Target, a bacterial MBL fold metallo-hydrolase: MKITWFGHACFALEMEGKTIVTDPFDESVGYPIPNVTADVVTESHQHFDHNAHHLVKGNFRVIDRPGAYTVNGVKIKGVETFHDPSHGRERGKNIVFVFEGEGIKVCHLGDLGHVLTPAQVEEIGEIDVLLVPVGGTYTIGPKEAKEVADLLNAKVIIPMHYKTKYLKFNLLPVDDFLKLFDSYERVGNILELFEKPKERKVVVMEVQ

Starting design, a 78-residue minibinder: MRYSEYKRLSEEEQREIIYDKIEEMMEMFGEDIEEDLLAYVTYADVFYDEPELKLDEAILAEFKELFDEVYEQFMADR

Backbone model:
């Protein structure tokens, strides 16, 4: 399995010989537009910074609703949550996606706006790799992100959706999340996993 | 909201929606955001329920006519 970070909430997940692109952004966000070809695009919600599948190459299926999907051996589960702590009244709905392939479960929280309920934790299930927003303001912040990672018993924890030199709008820096942990590691823009992770660690990715 | 819902509103109601969204987007991007970028992100966020509308240049241009008037008032109020 290969995980590439393009910035914000946009990843390429390569599993079972397929490429999944998550929450693609447009030029308004500030990162370089990814040059990526997908078999599947997932969109957690329809804000402009998460729904730019028109810039993704390939003949792909867009998955932007809750439910269970199977795409050529990749299992995808979309769990309905909210983009705010007010049941979506302020910022609407958000879909948490779980991707299962090669014996590994990757969870992309999108723009989750609240800590998960026990029912949502049960529906999501156990997670090996968590892609978690840590920027606050419009999503959960650093403390809530750690709490969600604990609730999901996540092993590899990858912060996303935070302030970088690229991002045109204001969010918390990743350092506010990292200071909640005793240690973390930094990697490039690509993370490869050949087996189910066994130990909890925070992994800070770079933008390509 | 959907475009059909927006078009059924009075102009005064449309101006209020745009004014409130300008404030939200300026808090998000900062007060020095380029006006054209602010117009785009305001437009895209108002029509959240109709996401493909963000690619409609003709409707964006129509929206921008009212946006420009509201933006001028918003900046005068600061």
């Amino acid at each position: 399995m290969k995980i590439t970070w393009f910035g914000h909430a946009c990843f390429a997940l390569e599993m079972e010989g397929k490429t999944i692109v998550t929450d693609p952004f447009d030029e308004s966000v500030g990162y370089p537009i990814p040059n990526v070809t997908a078999d599947v695009v997932t969109e957690s919600h329809q804000h402009f910074d998460h729904n730019a599948h028109h810039l993704v190459k390939g003949n792909f299926r867009v998955i932007d609703r809750p439910g269970a999907y199977t795409v050529n051996g990749v299992k995808i589960k979309g769990v309905e949550t909210f983009h705010d702590p007010s049941h979506g009244r302020e910022r609407g709905k958000n879909i948490v996606f779980v991707f299962e392939g090669e014996g590994i479960k990757v969870c992309h929280l999108g723009d989750l706006g609240h800590v998960l309920t026990p029912a949502q934790v049960e529906e999501i299930g156990e997670i090996d790799v968590l892609l978690v927003p840590v920027g606050g303001t419009y999503t959960i912040g650093p403390k809530e992100a750690k709490e969600v990672a604990d609730l999901l018993n996540a092993k590899v924890i990858i912060p996303m959706h935070y302030k970088t030199k690229y991002l045109k709008f204001n969010l918390l820096p990743v350092d506010d999340f990292l200071k909640l942990f005793d240690s973390y590691e930094r990697v490039g823009n690509i993370l490869e996993l050949f087996e189910k992770p066994k130990e909890r660690k925070v992994v800070v990715m770079e933008v390509q | 909201m959907r475009y059909s819902e927006y078009k059924r509103l009075s102009e005064e109601e449309q101006r209020e929606i745009i004014y409130d969204k300008i404030e939200e987007m300026m808090e998000m991007f900062g007060e020095d955001i380029e006006e054209d970028l602010l117009a785009y992100v305001t437009y895209a966020d108002v029509f959240y329920d109709e996401p493909e509308l963000k690619l409609d240049e003709a409707i964006l241009a129509e929206f921008k006519e009212l946006f420009d008037e509201v933006y001028e008032q918003f900046m005068a109020d600061r």

The site is made almost entirely of target loops, including Asp26 and Ser28, the stretch from Gln46 to Asn51, Tyr138, and Lys168 to Asn170, with His54 on a helix. The binder faces it with its second, third and fourth helices and their connecting loops. All structures and effects here come from computed models, and none is measured. Each trial is compared with the reference, the best design up to that point, and every substitution is in the binder.

## Trial 1: Met28→Val

Met28, in the binder's second helix, packs against the target's Tyr138 and Phe169, while its backbone hydrogen-bonds to Tyr138 and Asn170. Valine is predicted to diminish binding, and the variant has no reliable placement on the target. A short, branched side chain probably cannot follow those aromatic rings as a flexible methionine does.

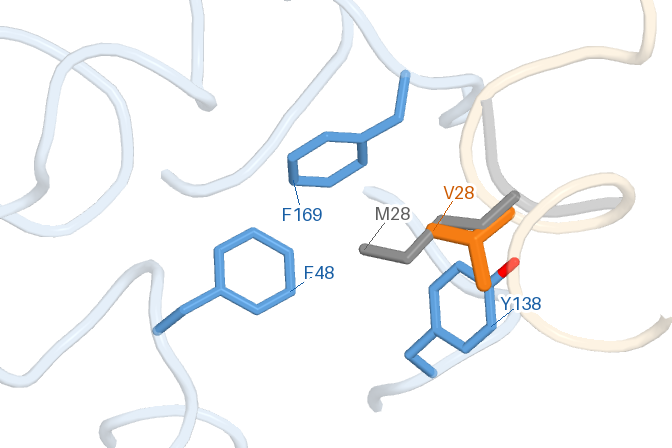
Met28→Val near Phe48, Tyr138 and Phe169, with the old side chain gray, the new one orange and target residues blue, as in every close-up. These views use one predicted model apiece and draw its polar contacts as dashes; the text counts only contacts that most of the models share.

## Trial 2: Ala44→Gln, Tyr48→Phe, Lys54→Leu

Ala44, in the third helix, grazes the target's Phe48. The binder's loop residue Tyr48 lies against the target's Gln46 and His47 and hydrogen-bonds to the Gln46 backbone, while Lys54, in the fourth helix, hydrogen-bonds to the target's Asn51.

Predicted binding diminishes sharply, leaving no dependable model of the complex. Glutamine may crowd Phe48, and leucine cannot make lysine's hydrogen bond, but the effects cannot be separated.

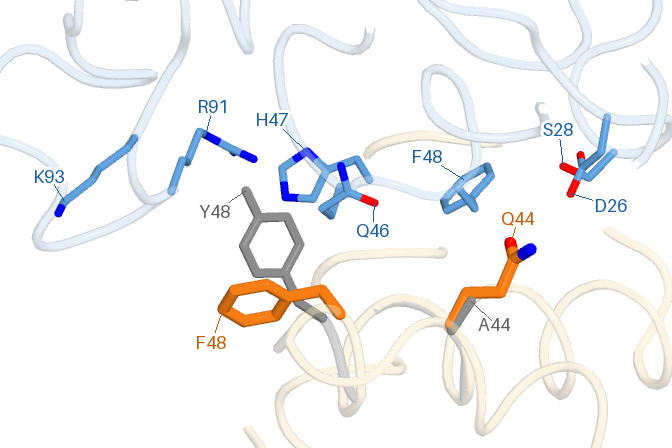
Tyr48→Phe and Ala44→Gln, with target residues including Gln46, His47 and Phe48.

## Trial 3: Tyr40→Phe, Lys54→Gln

Tyr40, in the third helix, hydrogen-bonds to the target's Asp26 and rests on its Ser28. Lys54 supplies the bond to Asn51. Changing both is predicted to diminish binding greatly, and the binder's position becomes uncertain. Phenylalanine lacks the hydroxyl that suits a carboxylate, and glutamine is shorter than lysine and uncharged. Either could matter.

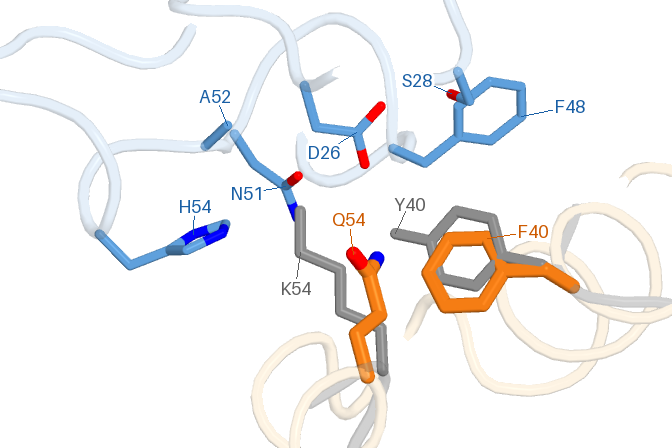
Lys54→Gln and Tyr40→Phe, with target residues including Asp26, Ser28 and Asn51.

## Trial 4: Phe29→Val, Tyr40→Phe

Phe29, in the loop after the second helix, packs against the target's Phe48, Lys168 and Phe169. Here it shrinks to valine while Tyr40 gives up the hydroxyl facing Asp26.

The pair is predicted to diminish binding severely, with no trustworthy pose. Tyr40→Phe has now appeared in two large losses, which makes it a suspect, though removing the ring at 29 could also be costly.

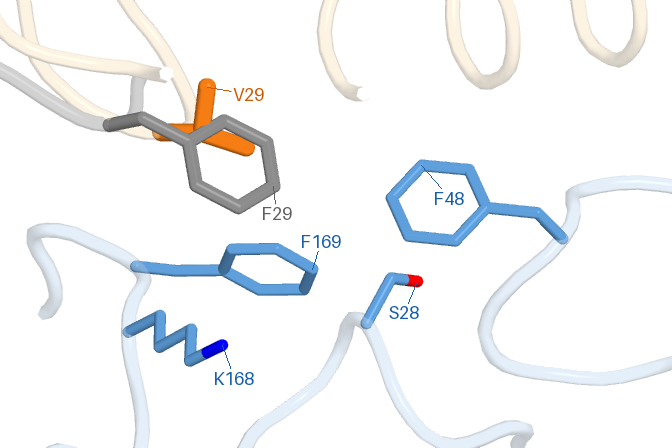
Phe29→Val beside the target's Ser28, Phe48, Lys168 and Phe169.

## Trial 5: Lys54→Arg

Lys54, with its hydrogen bond to the target's Asn51, now changes alone. Predicted binding is about the same, so the reference stays.

Arginine keeps that bond, forms a salt bridge with the target's Asp26, hydrogen-bonds to its Phe48 backbone and packs on its Phe48 and His54. Meanwhile, the binder's Tyr48 loses its bond to Gln46 and its contact with His47, which may offset the gains.

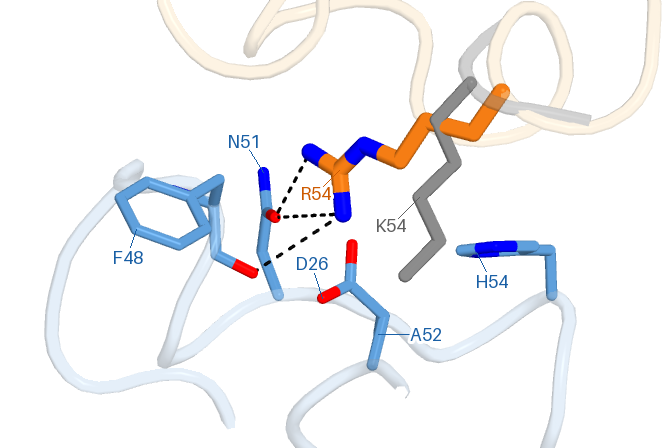
Lys54→Arg among the target's Asp26, Phe48, Asn51 and His54.

## Trial 6: Tyr48→Ser, Lys54→Tyr

The binder's Tyr48 contacts the target's Gln46 and His47, and Lys54 reaches Asn51. Exchanging them for serine and tyrosine leaves predicted binding essentially level, and neither is kept.

Serine still bonds to the Gln46 backbone and touches His47. Tyr54 retains the Asn51 bond and leans on the target's Phe48 and His54. Apparently the design can manage without a ring at 48 or a charge at 54.

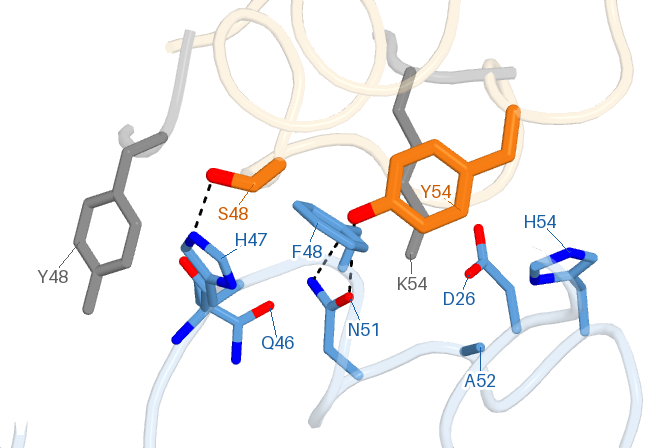
Lys54→Tyr and Tyr48→Ser near the target's Gln46, His47, Phe48, Asn51 and His54.

## Trial 7: Glu24→Gln

Glu24, in the second helix, forms a salt bridge with the target's Arg91. Neutralizing it has no appreciable effect on predicted binding. Glutamine makes no lasting contact, so the bridge probably contributes little, as is common when water competes for both charges. Glu24 stays.

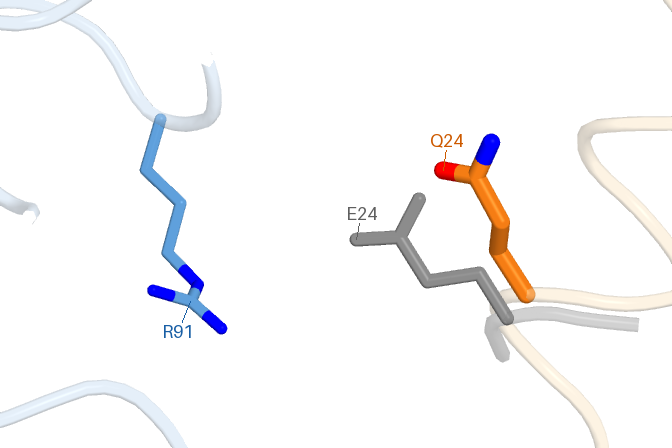
Glu24→Gln and the target's Arg91.

## Trial 8: Glu27→His, Phe29→Leu, Leu55→Ile

Glu27, in the second helix, only brushes the target's Tyr138 and Asn170. Phe29 sits against Phe48, Lys168 and Phe169, and Leu55, in the fourth helix, packs on the target's His54.

Together the substitutions are predicted to diminish binding by a wide margin, and no convincing pose emerges. Losing the flat ring at 29 is a plausible cause, though it is not isolated.

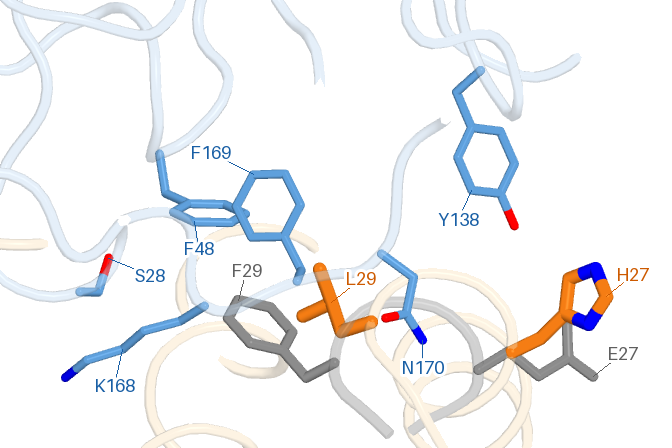
Phe29→Leu and Glu27→His near the target's Phe48, Tyr138, Lys168, Phe169 and Asn170.

## Trial 9: Gly30→Thr, Glu35→Arg

Gly30, in the loop after the second helix, barely reaches the target's Asn170. Glu35, in the third helix, has no steady partner on the target. This pair is predicted to boost binding greatly and becomes the reference.

Thr30 packs along the target's Lys168, Phe169 and Asn170, and both its backbone and side chain hydrogen-bond to the Lys168 backbone. The backbones of binder residues 27 and 29 gain bonds to Asn170, although Met28 loses its bond to Tyr138 and some packing shifts. Threonine probably fastens the two loops together. Arg35 makes no stable contact, but an indirect contribution remains possible.

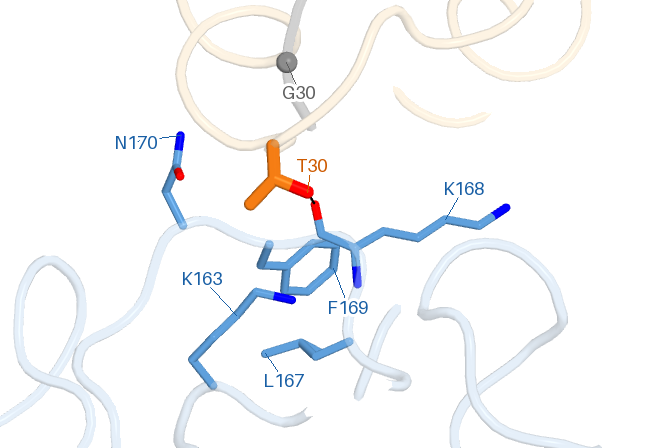
Gly30→Thr beside the target's Lys163, Lys168, Phe169 and Asn170.

## Trial 10: Lys54→Trp

Lys54 still hydrogen-bonds to the target's Asn51. Tryptophan is predicted to diminish binding heavily, and the model no longer places the binder with confidence. Arginine and tyrosine were tolerated, so size alone is a poor explanation. Both have a polar tip that reaches Asn51, which the broad indole may be unable to match.

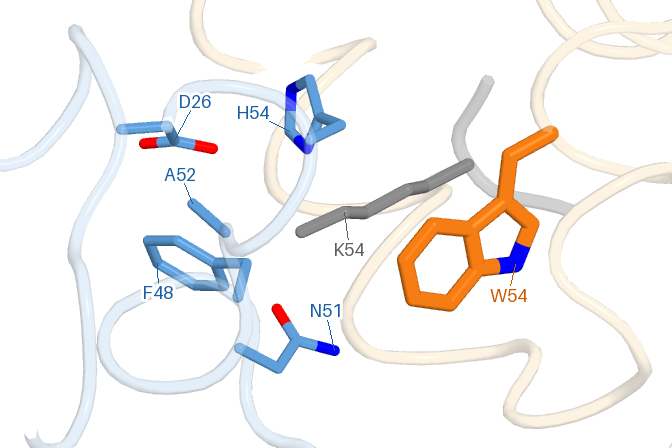
Lys54→Trp among the target's Asp26, Phe48, Asn51 and His54.

## Trial 11: Glu31→Asp, Glu34→Asp, Tyr48→Val

Loop residues Glu31 and Glu34 have no steady target contacts. The binder's Tyr48 now packs on Gln46 and His47 without its earlier hydrogen bond. The combination is predicted to boost binding, and all three substitutions enter the reference.

Valine touches the same target residues, and neither aspartate finds a partner. Elsewhere, the binder's Met25 comes to rest on the target's Phe48. A smaller residue at 48 might let the binder settle differently, but the contacts do not show which substitution helps.

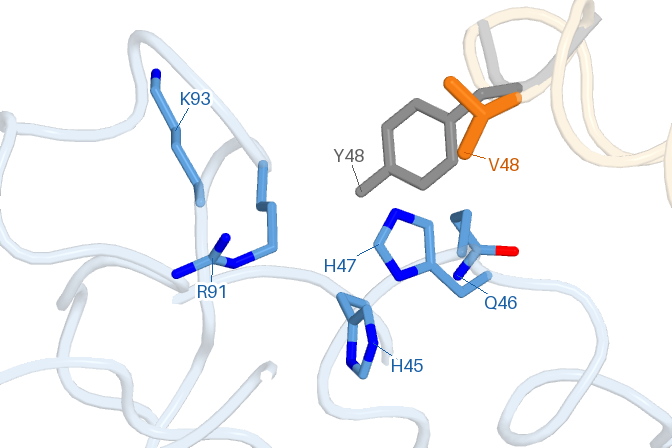
Tyr48→Val near the target's His45, Gln46 and His47.

## Trial 12: Met28→Phe, Leu37→Lys, Leu55→Arg

Met28 now lies against the target's Phe48, Tyr138 and Phe169. Leu37, in the third helix, packs on the target's Ser28, and Leu55 on its His54. With all three replaced, predicted binding diminishes steeply.

The new residues keep those partners, but Lys37 brings a positive charge close to the target's Lys168, and Met25 loses Phe48. Repulsion is a likely contributor, and the rigid ring at 28 may also displace Met25.

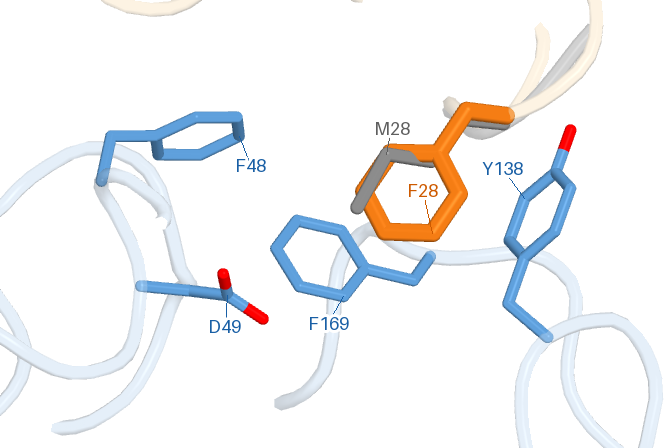
Met28→Phe near the target's Phe48, Tyr138 and Phe169.

## Trial 13: Phe29→Met

In the reference, Phe29 packs on the target's Phe48, Lys168 and Phe169, and its backbone bonds to Asn170. Methionine is predicted to diminish binding.

It keeps the other contacts but misses Phe48, as does Met25. This substitution stands alone, and it suggests that a ring fills the space better than a flexible chain, consistent with the trials containing valine and leucine here.

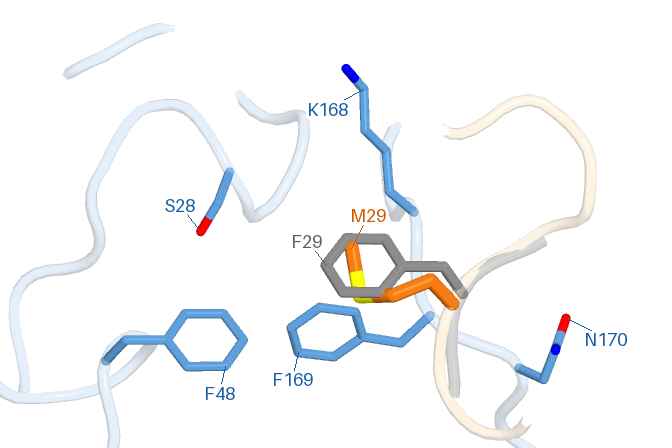
Phe29→Met beside the target's Phe48, Lys168, Phe169 and Asn170.

## Trial 14: Val48→Leu, Pro51→Ala, Leu55→Gln

The binder's Val48 touches the target's Gln46 and His47. In the fourth helix, Pro51 packs on Gln46 and Leu55 on the target's His54. The set is predicted to diminish binding substantially.

Leu48 contacts only His47, Ala51 and Gln55 keep their partners, and Met25 leaves Phe48. Lys54 even gains a salt bridge with Asp26. These modest shifts do not fully explain the loss, though removing proline may loosen the helix's start.

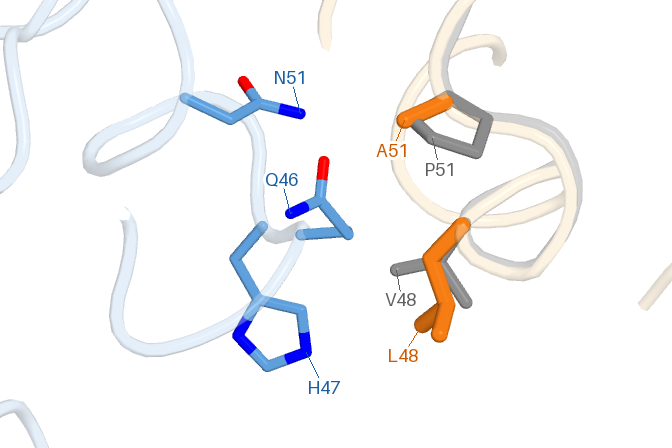
Val48→Leu and Pro51→Ala near the target's Gln46, His47 and Asn51.

## Trial 15: Leu55→Ile

Leu55, which rests on the target's His54, is swapped for its isomer. Predicted binding holds steady, and leucine is retained.

Isoleucine packs on the same histidine, while Lys54 adds a salt bridge to Asp26 and a bond to the target's Phe48 backbone without evident benefit. The loss in trial 8 therefore more likely came from position 27 or 29.

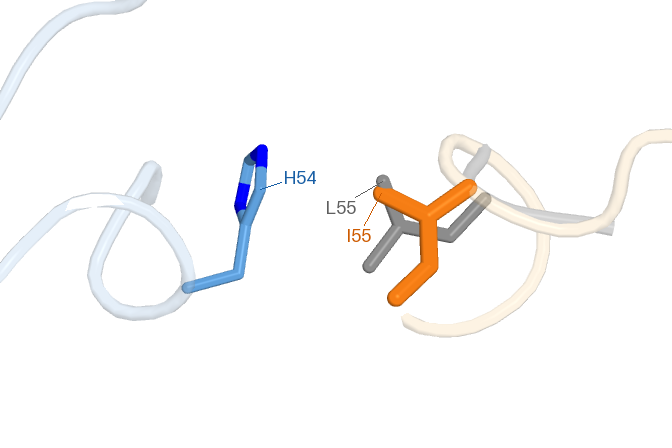
Leu55→Ile against the target's His54.

## Trial 16: Phe29→Tyr

Phe29 packs on the target's Phe48, Lys168 and Phe169, with a backbone bond to Asn170. Adding a hydroxyl is predicted to boost binding, and this variant becomes the reference.

Tyr29 stays on Lys168 and Phe169 and hydrogen-bonds to the target's Ser28 backbone, giving up its Phe48 and Asn170 contacts. Thr30 trades its packing on Lys168 for bonds to Lys163 and the Phe169 backbone. The likely advantage is a ring with a polar anchor, linking separate target loops.

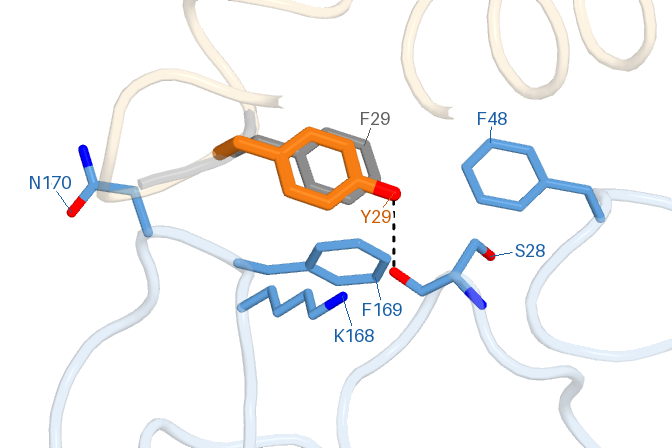
Phe29→Tyr among the target's Ser28, Phe48, Lys168 and Phe169.

## Trial 17: Met28→Val, Leu55→Gln

Met28 spans the target's Phe48, Tyr138 and Phe169, and Leu55 packs on its His54. Replacing both is predicted to diminish binding.

Val28 keeps Tyr138, Phe169 and the backbone bond to Asn170 but falls short of Phe48, while Gln55 still touches His54. Lost reach at 28 fits trial 1, though the polar residue at 55 may share the cost.

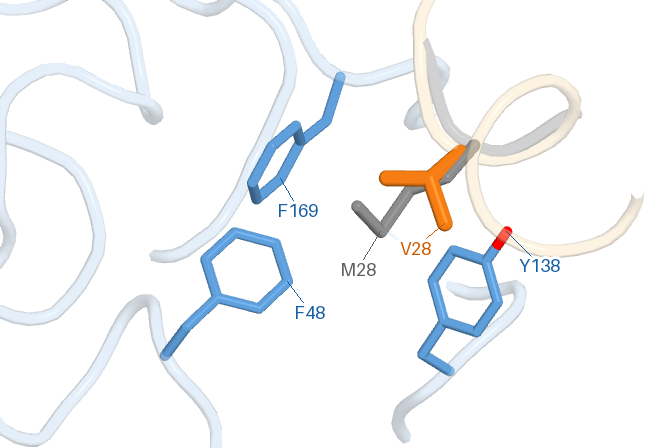
Met28→Val near the target's Phe48, Tyr138 and Phe169.

## The resulting design

The best design comes from trial 16 and carries Phe29→Tyr, Gly30→Thr, Glu31→Asp, Glu34→Asp, Glu35→Arg and Tyr48→Val. It is predicted to bind far better than the start, with a confidently modelled interface.

Final sequence: MRYSEYKRLSEEEQREIIYDKIEEMMEMYTDDIDRDLLAYVTYADVFVDEPELKLDEAILAEFKELFDEVYEQFMADR

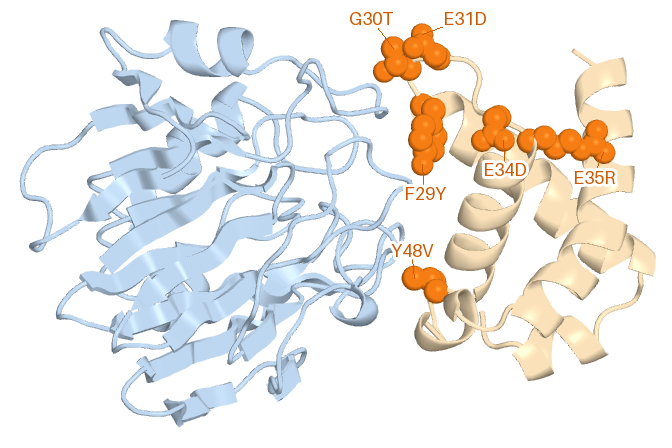
The final complex, with the target pale blue, the binder pale orange and side chains that differ from the start as orange spheres.

## What this target wants

The predictions favor an interface built around binder positions 28 to 30. Position 28 suits a long, flexible hydrophobic side chain spanning the target's Phe48, Tyr138 and Phe169. Position 29 prefers an aromatic ring, with tyrosine best among those tried. At 30, threonine offers hydrogen bonds to the target's Lys163 and the backbone of Lys168 and Phe169, although it was only introduced alongside Arg35.

Around this center, the binder's Met25, Val41 and Ala44 cover the target's Phe48, and Tyr40 bonds to Asp26. Binder position 54 appears to need a polar tip that reaches the target's Asn51, position 48 accepts small residues, and 55 takes leucine or isoleucine.

The predictions argue against valine at 28, methionine at 29 and tryptophan at 54. Less certainly, since these came with other substitutions, they disfavor removing the Tyr40 hydroxyl or placing a positive charge at 37, near the target's Lys168. Extra salt bridges to the target's Asp26 bring no predicted gain here.